# Side-chain edits in a minibinder against a bacterial Hsp90 ATPase activator homologue

The target was the bacterial Activator of Hsp90 ATPase homologue 1/2-like C-terminal domain-containing protein.

Target sequence: MQIEGRTNRVELASVEIEQELTIAAPPAHVYDCYVNGISQWWSRDWVMGGPRTTEIVIEQQPGGRLLEVWEGGGGCLWAFVQSLSPGRMISFSIPEGVMWSGAGMFRLVFADAEDGNGTVLKLSHHCFNQYSEDAHSGYVEGWTELIGRRLKEHAEDRAVDNAVRPGGTLA

Starting minibinder sequence: FRERYRALKAILEELKEEYRHNEEGRHKTERAYFLVRVSQINKDPGIIESLLREAEELIEEARGLPP

Predicted starting complex, target first:
């Protein structure tokens, strides 16, 4: 199939989401809250196992797994770590078959705020597959709640204590 | 489906607060919310309808519980 224009390529429709927010905490702290605290700030509205889900784990190396762990030893895979730069960036490849996301990628960049006080967090989510406007709005709502509110509140609350703790059992 | 998603999410936000002290009610509400969110990104209208009906059933079951 050919597409008229400057190139002879087939374009596949995708959902592409870009969000940016400011968090009142240093980038390395926000990064640590994301990777080590995810079980504490992630919402139970967004887990496959519901009450059975005990933690969410990020294996922090290229090819590492982002896992939902269930009571009794089961669980599910959400993504693989594609690349990371500790304190500054982490990106994932999302395989087909994840229940709440199409296959694609997800990336977070933790940059210094322009005034030197805090973090500008840049979120990118790209899903291969044609999605409706409802799917796009659903992803936006999800990231707004999870990253825009829950991670932000978690990181800012812990910046007052000047301490960051490894993630544990999902709250 | 768009109006249905919005209506169900509004109900579920109220139920989350109402039943936060009733464990069974909270679990049903959380599960229903998850089903609504997953249906929103699904491609198949039959699957979407099935997920939304299950969510509505969980909402009705929760409403039968004490706060």

All structures were modelled, and the effects on binding were estimated from those models without experimental testing.

## 1. Variant Y5H/H27F

When assessed against the target, the Y5H/H27F variant was predicted to bind less strongly than the starting design, which remained the running best. Binder Y5, in helix 1, had rested against target D134, and binder H27, in helix 2, against target P51. The variant could not be placed reliably on the target, so its contacts were unknown, and neither edit could be blamed alone.

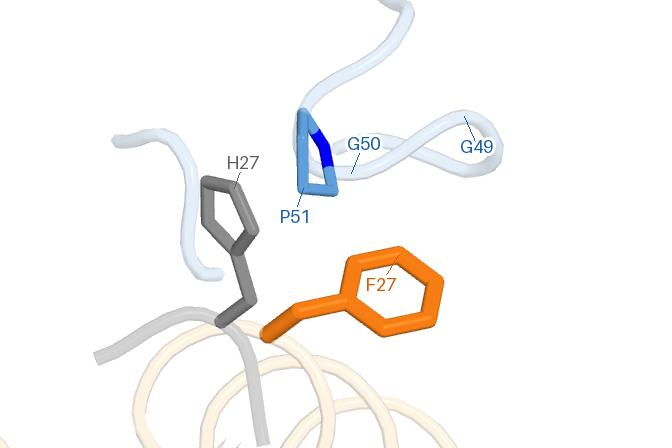
H27F is shown near target G49, G50 and P51, with the old side chain gray, the new one orange and target residues blue. Only one of the repeated predictions is pictured each time, with dashes for its possible hydrogen bonds; the description keeps to bonds found in a majority of the models.

## 2. Variant H27F/I41N

The predicted effect of H27F/I41N was to weaken binding, and the pair was dropped. Binder H27 had contacted target P51, while I41 of helix 2 had sat among target W100, S101, A135 and Y139. A polar amide may have suited that largely hydrophobic site poorly, but no dependable complex emerged, and H27F could also have contributed.

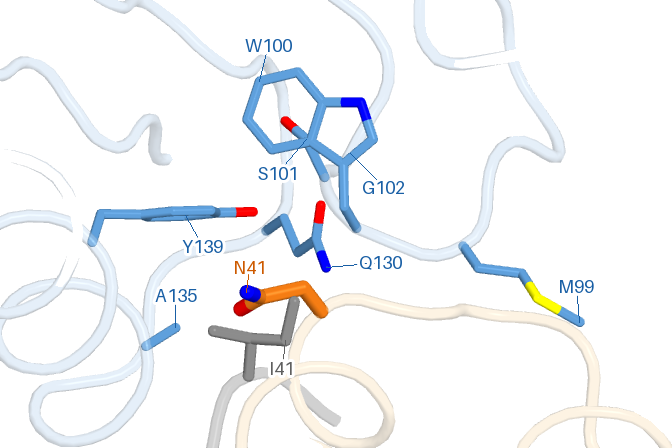
I41N is shown among target residues including W100, S101, A135 and Y139.

## 3. Variant V38D/K43H

With V38D/K43H introduced, the computed verdict for binding was severe impairment, and neither edit was kept. Binder V38 had lain against target M99, whereas loop residue K43 only grazed target N129 and Q130. Placing a carboxylate against methionine would plausibly cost hydration without supplying a charged partner. The variant's binding mode was uncertain, however, and the two effects could not be separated.

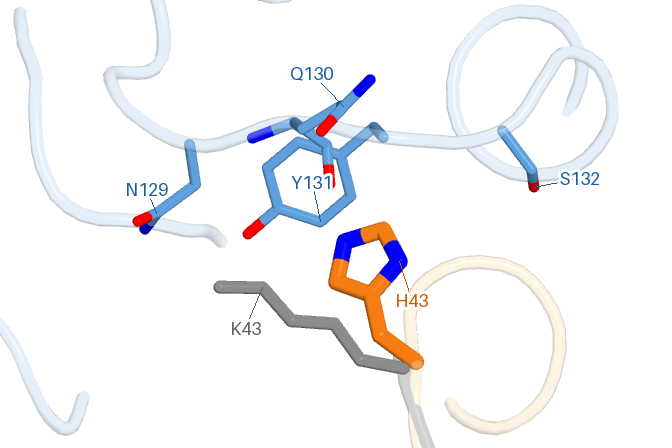
K43H is shown near target N129, Q130, Y131 and S132, with the variant superimposed on the earlier design's pose.

## 4. Variant Y5F

The Y5F variant was predicted to bind about as strongly as the running best and was not adopted. Phenylalanine lay against target D134 just as tyrosine had. Because the edit removed only the hydroxyl, the ring appeared sufficient for this contact.

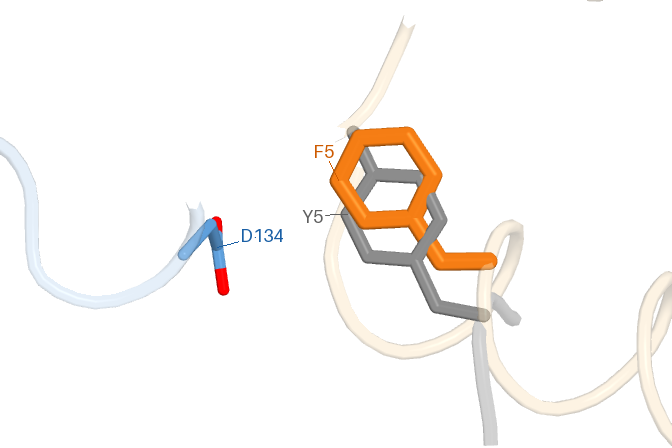
Y5F is shown beside target D134.

## 5. Variant I41L

What I41L did to modelled binding was leave it essentially as it was, so isoleucine stayed. Leucine retained contact with target W100, A135 and Y139, gave up S101, and reached W46 and G138. The site thus seemed to accept either branching pattern in an aliphatic side chain of this size.

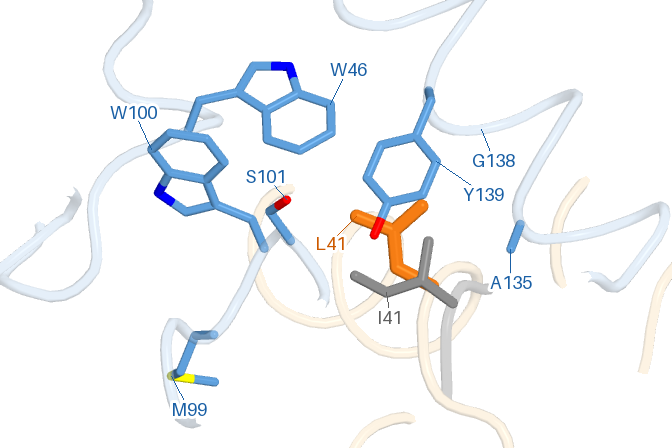
I41L is shown with target W46, M99, W100, S101, A135, G138 and Y139.

## 6. Variant I41D/K43Y

Introducing I41D/K43Y impaired predicted binding, and the running best was unchanged. The edits put a charge where binder I41 had met the rings of target W100 and Y139, and a bulky ring where binder K43 had skimmed target N129 and Q130. The cost of burying aspartate was a reasonable explanation, although the edits were made together and yielded no trustworthy arrangement to inspect.

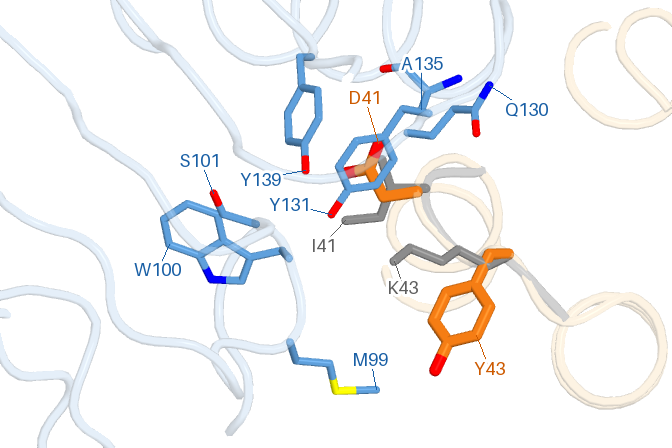
I41D/K43Y is overlaid on the earlier design's pose, near target residues including W100, Q130, A135 and Y139.

## 7. Variant R31L/Q40R

The R31L/Q40R variant was computed to bind far less strongly than the running best and was discarded. Binder R31 had hydrogen-bonded to the backbone of target M48. Binder Q40 had fitted against target D134 and G138, with hydrogen bonds to S137 and the backbones of D134 and A135. A leucine side chain cannot form hydrogen bonds, and arginine differs from glutamine in reach and charge, so either edit could have disturbed these interactions. The variant's position was too uncertain to confirm this.

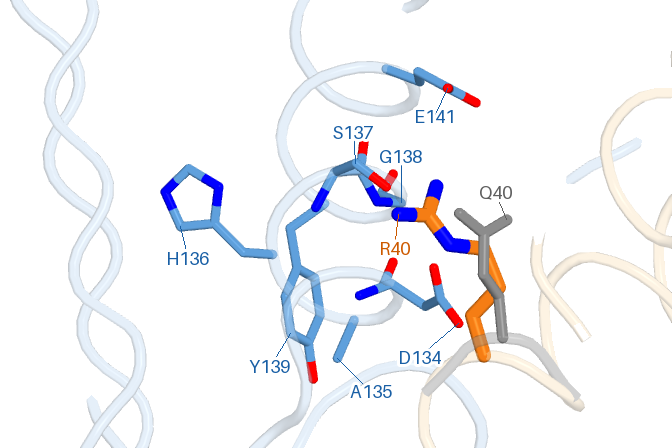
Q40R is superimposed on the earlier design's pose, beside target residues including D134, A135, S137 and G138.

## 8. Variant F34Y

F34Y left predicted binding about the same and was not carried forward. Like phenylalanine, tyrosine covered the target loop from D45 to M48, but it no longer touched M99. Binder R37 gained contact with target D45, while binder I41 lost target A135. The ring apparently preserved the main packing, with no net benefit from the hydroxyl.

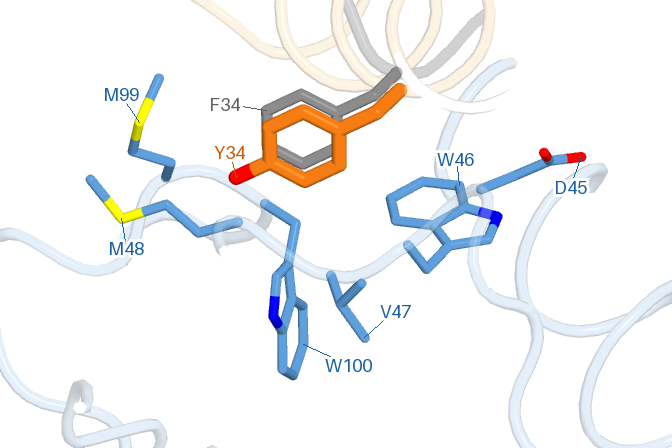
F34Y is shown with target D45, W46, V47, M48, M99 and W100.

## 9. Variant R37I

With R37I introduced, the computed verdict for binding was a large improvement, and this variant became the running best. Arginine had leaned on target W46, whereas isoleucine settled against G138 and E141 of the target helix. Glycine leaves a helix surface open to close approach, and a compact hydrophobic side chain may have covered it better than a long, flexible, charged one.

Contacts also shifted elsewhere. Binder H27 and E30 left target P51 and R44, respectively, for target D45, to which H27 formed a hydrogen bond, and binder K16 lost its salt bridge to D45. Some of the gain may have come from this wider adjustment.

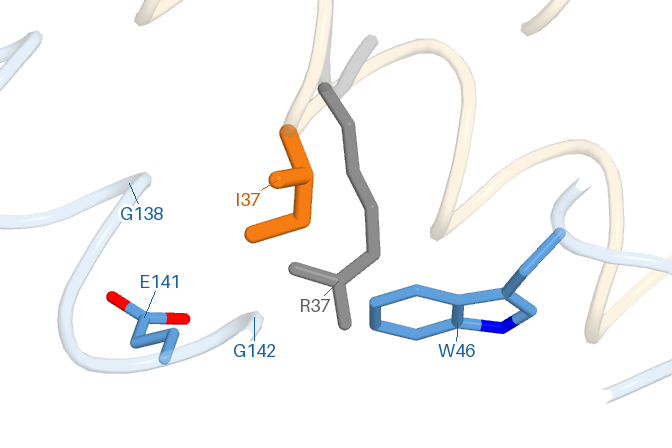
R37I is shown with target W46, G138, E141 and G142.

## 10. Variant T29V

The T29V variant, built on R37I, was expected to bind about as strongly as the running best, and T29 was retained. Neither threonine nor the similarly shaped valine made lasting contact with the target, which probably explained the indifference. Binder E30 gained a salt bridge to target R150, and binder Y33 lost contact with target W46.

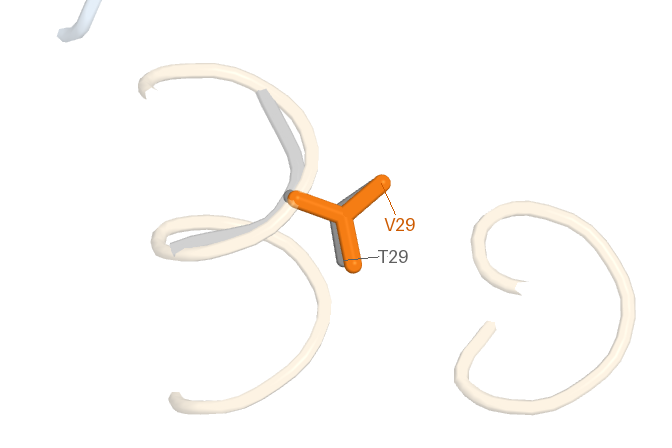
T29V is shown with no target residue close enough to be drawn.

## 11. Variant E30W

The modelled effect of E30W was to weaken binding, so it was dropped. Glutamate had touched target D45 and hydrogen-bonded to W46, despite lying near the like-charged target E145. Tryptophan lay against D45 and W46 without that hydrogen bond. Binder R31 gained contact with target D45, but binder V38 lost target M99. The loss of the carboxylate, or the added bulk, may have outweighed any relief of repulsion.

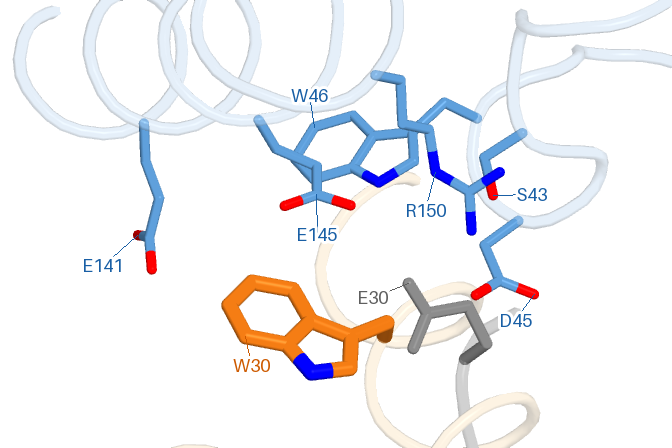
E30W is shown with target S43, D45, W46, E141, E145 and R150.

## 12. Variant N42Q

Introducing N42Q brought no appreciable change in predicted binding, and the edit was not kept. Asparagine in this binder loop had only brushed target M99. The longer glutamine hydrogen-bonded to the M99 backbone, and binder I41 gained contact with target A135. The new bond may have done little more than replace bonds to water.

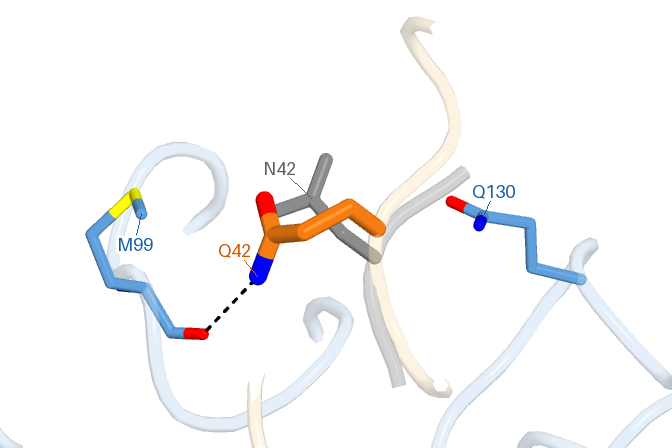
N42Q is shown beside target M99 and Q130.

## 13. Variant K9M

The K9M variant was predicted to bind less strongly than the running best, so lysine stayed. Binder K9 had formed a salt bridge from helix 1 to target E141, which methionine scarcely contacted. Binder Q40 also lost its hydrogen bond to the backbone of target D134. Since methionine offers similar length without charge, the result suggested that the ion pair mattered.

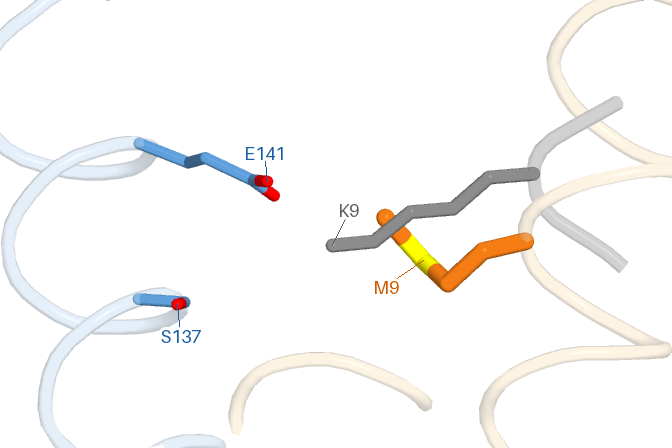
K9M is shown near target S137 and E141.

## 14. Variant E30D

What E30D did to computed binding was leave it much as before, and the running best stood. Aspartate kept contact with target D45 and made a backbone hydrogen bond with target W46. Its nearby like charge was now target D45 instead of E145. The position appeared to tolerate a shorter side chain that remained acidic.

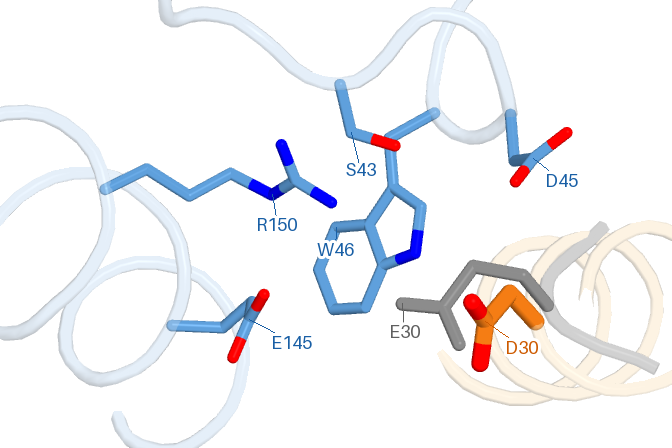
E30D is shown with target S43, D45, W46, E145 and R150.

## 15. Variant Y5F/I47K

With Y5F/I47K introduced, the predicted verdict for binding was improvement, and both edits joined R37I in the running best. Binder F5 preserved the contact with target D134. In helix 3, I47 had marginally touched target M99, whereas K47 had no persistent partner on the target. Binder H27 gained target R44, binder Y33 moved from target W46 to E141, and binder I41 lost target S101.

Y5F alone had been neutral, which hinted at a role for I47K, but that comparison preceded R37I and did not isolate the cause here. The contacts at the edited positions offered no clear explanation.

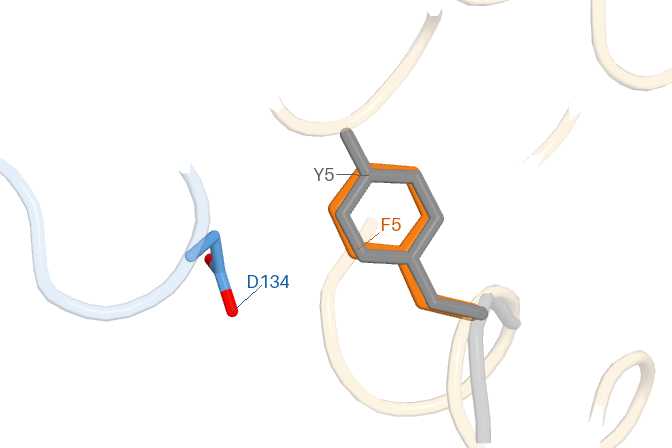
Y5F is shown next to target D134.

## 16. Variant E30K

E30K greatly weakened modelled binding and was rejected. Lysine preserved the contact with target D45 and the backbone hydrogen bond with W46, but exchanged a like-charge approach to target E145 for one to R150. Although the nearby acids might have seemed to invite a positive charge, repulsion from R150 may have dominated. A preference for an acid here would also account for the results with aspartate and tryptophan.

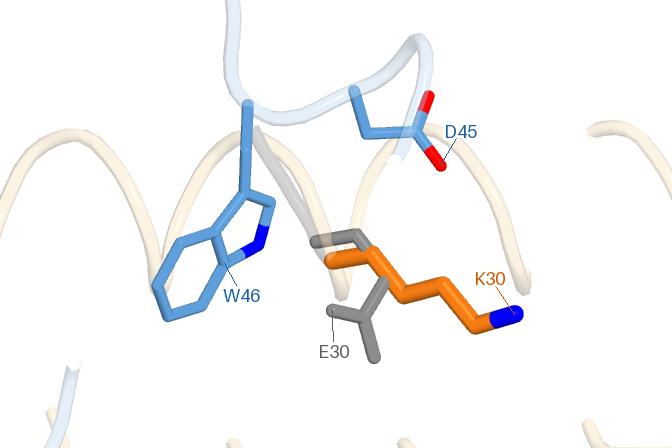
E30K is shown beside target D45 and W46.

## 17. Variant Q40L

The Q40L variant was computed to bind far less strongly than the running best, and glutamine was retained. Leucine still touched target D134 but lost G138 and the hydrogen bonds to S137 and the D134 backbone. Binder Y33 and I37 both lost target E141, which now lay near the like-charged binder E13. New salt bridges from binder R6 and K43 to target D134 and E96, respectively, did not compensate. The glutamine amide probably helped hold helix 2 in register with the target helix.

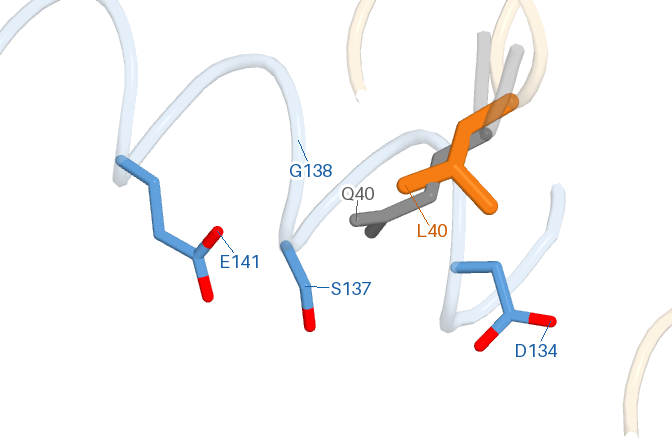
Q40L is shown with target D134, S137, G138 and E141.

## 18. Variant V38I/I41L

Introducing V38I/I41L produced essentially no change in predicted binding, and neither edit was adopted. Binder I38 kept target M99 and added W100. Binder L41 kept target W100, G138 and Y139, adding A135 and a backbone hydrogen bond with Q130. The original side chains may already have covered this hydrophobic patch adequately, leaving little to gain from further contacts.

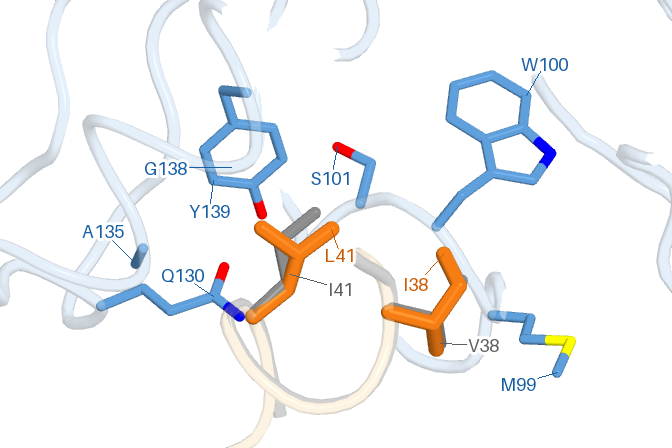
V38I/I41L is shown with target M99, W100, S101, Q130, A135, G138 and Y139.

## The best design and the target's preferences

The best design overall carried Y5F/R37I/I47K. It had a confidently modelled interface and was predicted to bind far more strongly than the starting design.

Final sequence: FRERFRALKAILEELKEEYRHNEEGRHKTERAYFLVIVSQINKDPGKIESLLREAEELIEEARGLPP

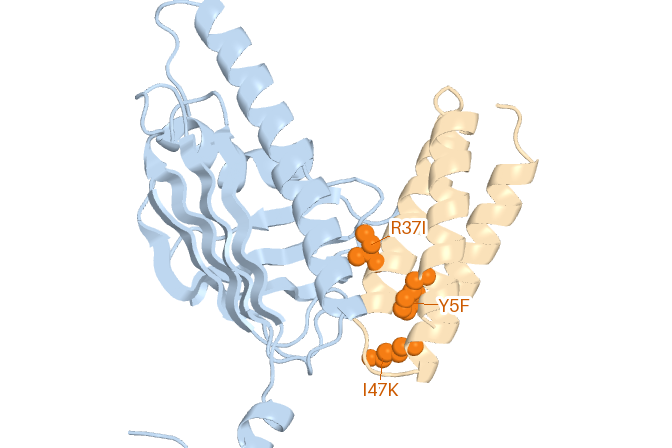
The whole final complex is shown with the target pale blue, the binder pale orange and the Y5F/R37I/I47K side chains as orange spheres.

The predictions favored a hydrophobic face on binder helix 2. The largest gain came from isoleucine at position 37, which in the final model met target W46, G138 and E141. Around it lay an aromatic ring at 34 against target W46, V47, M99 and W100, valine at 38 against M99, and isoleucine at 41 against W100, G138 and Y139. Conservative replacements at those three positions were tolerated without benefit.

Beside this face, the predictions favored specific polar side chains on the binder: glutamine at 40 for target S137 and the D134 backbone, lysine at 9 for target E141, and an acid at 30 near target W46 and R150. Binder H27 and R31 supplied hydrogen bonds to the target loop spanning R44 to V47, while binder R2 and F5 met target D134, although their individual contributions were not established. Lysine at binder position 47 was assessed only together with F5.

The changes most clearly disfavored were leucine at binder position 40, lysine or tryptophan at 30, and removal of the charge at 9. Polar or acidic side chains at 38 and 41 also appeared best avoided, although that evidence came only from paired edits with uncertain binding modes.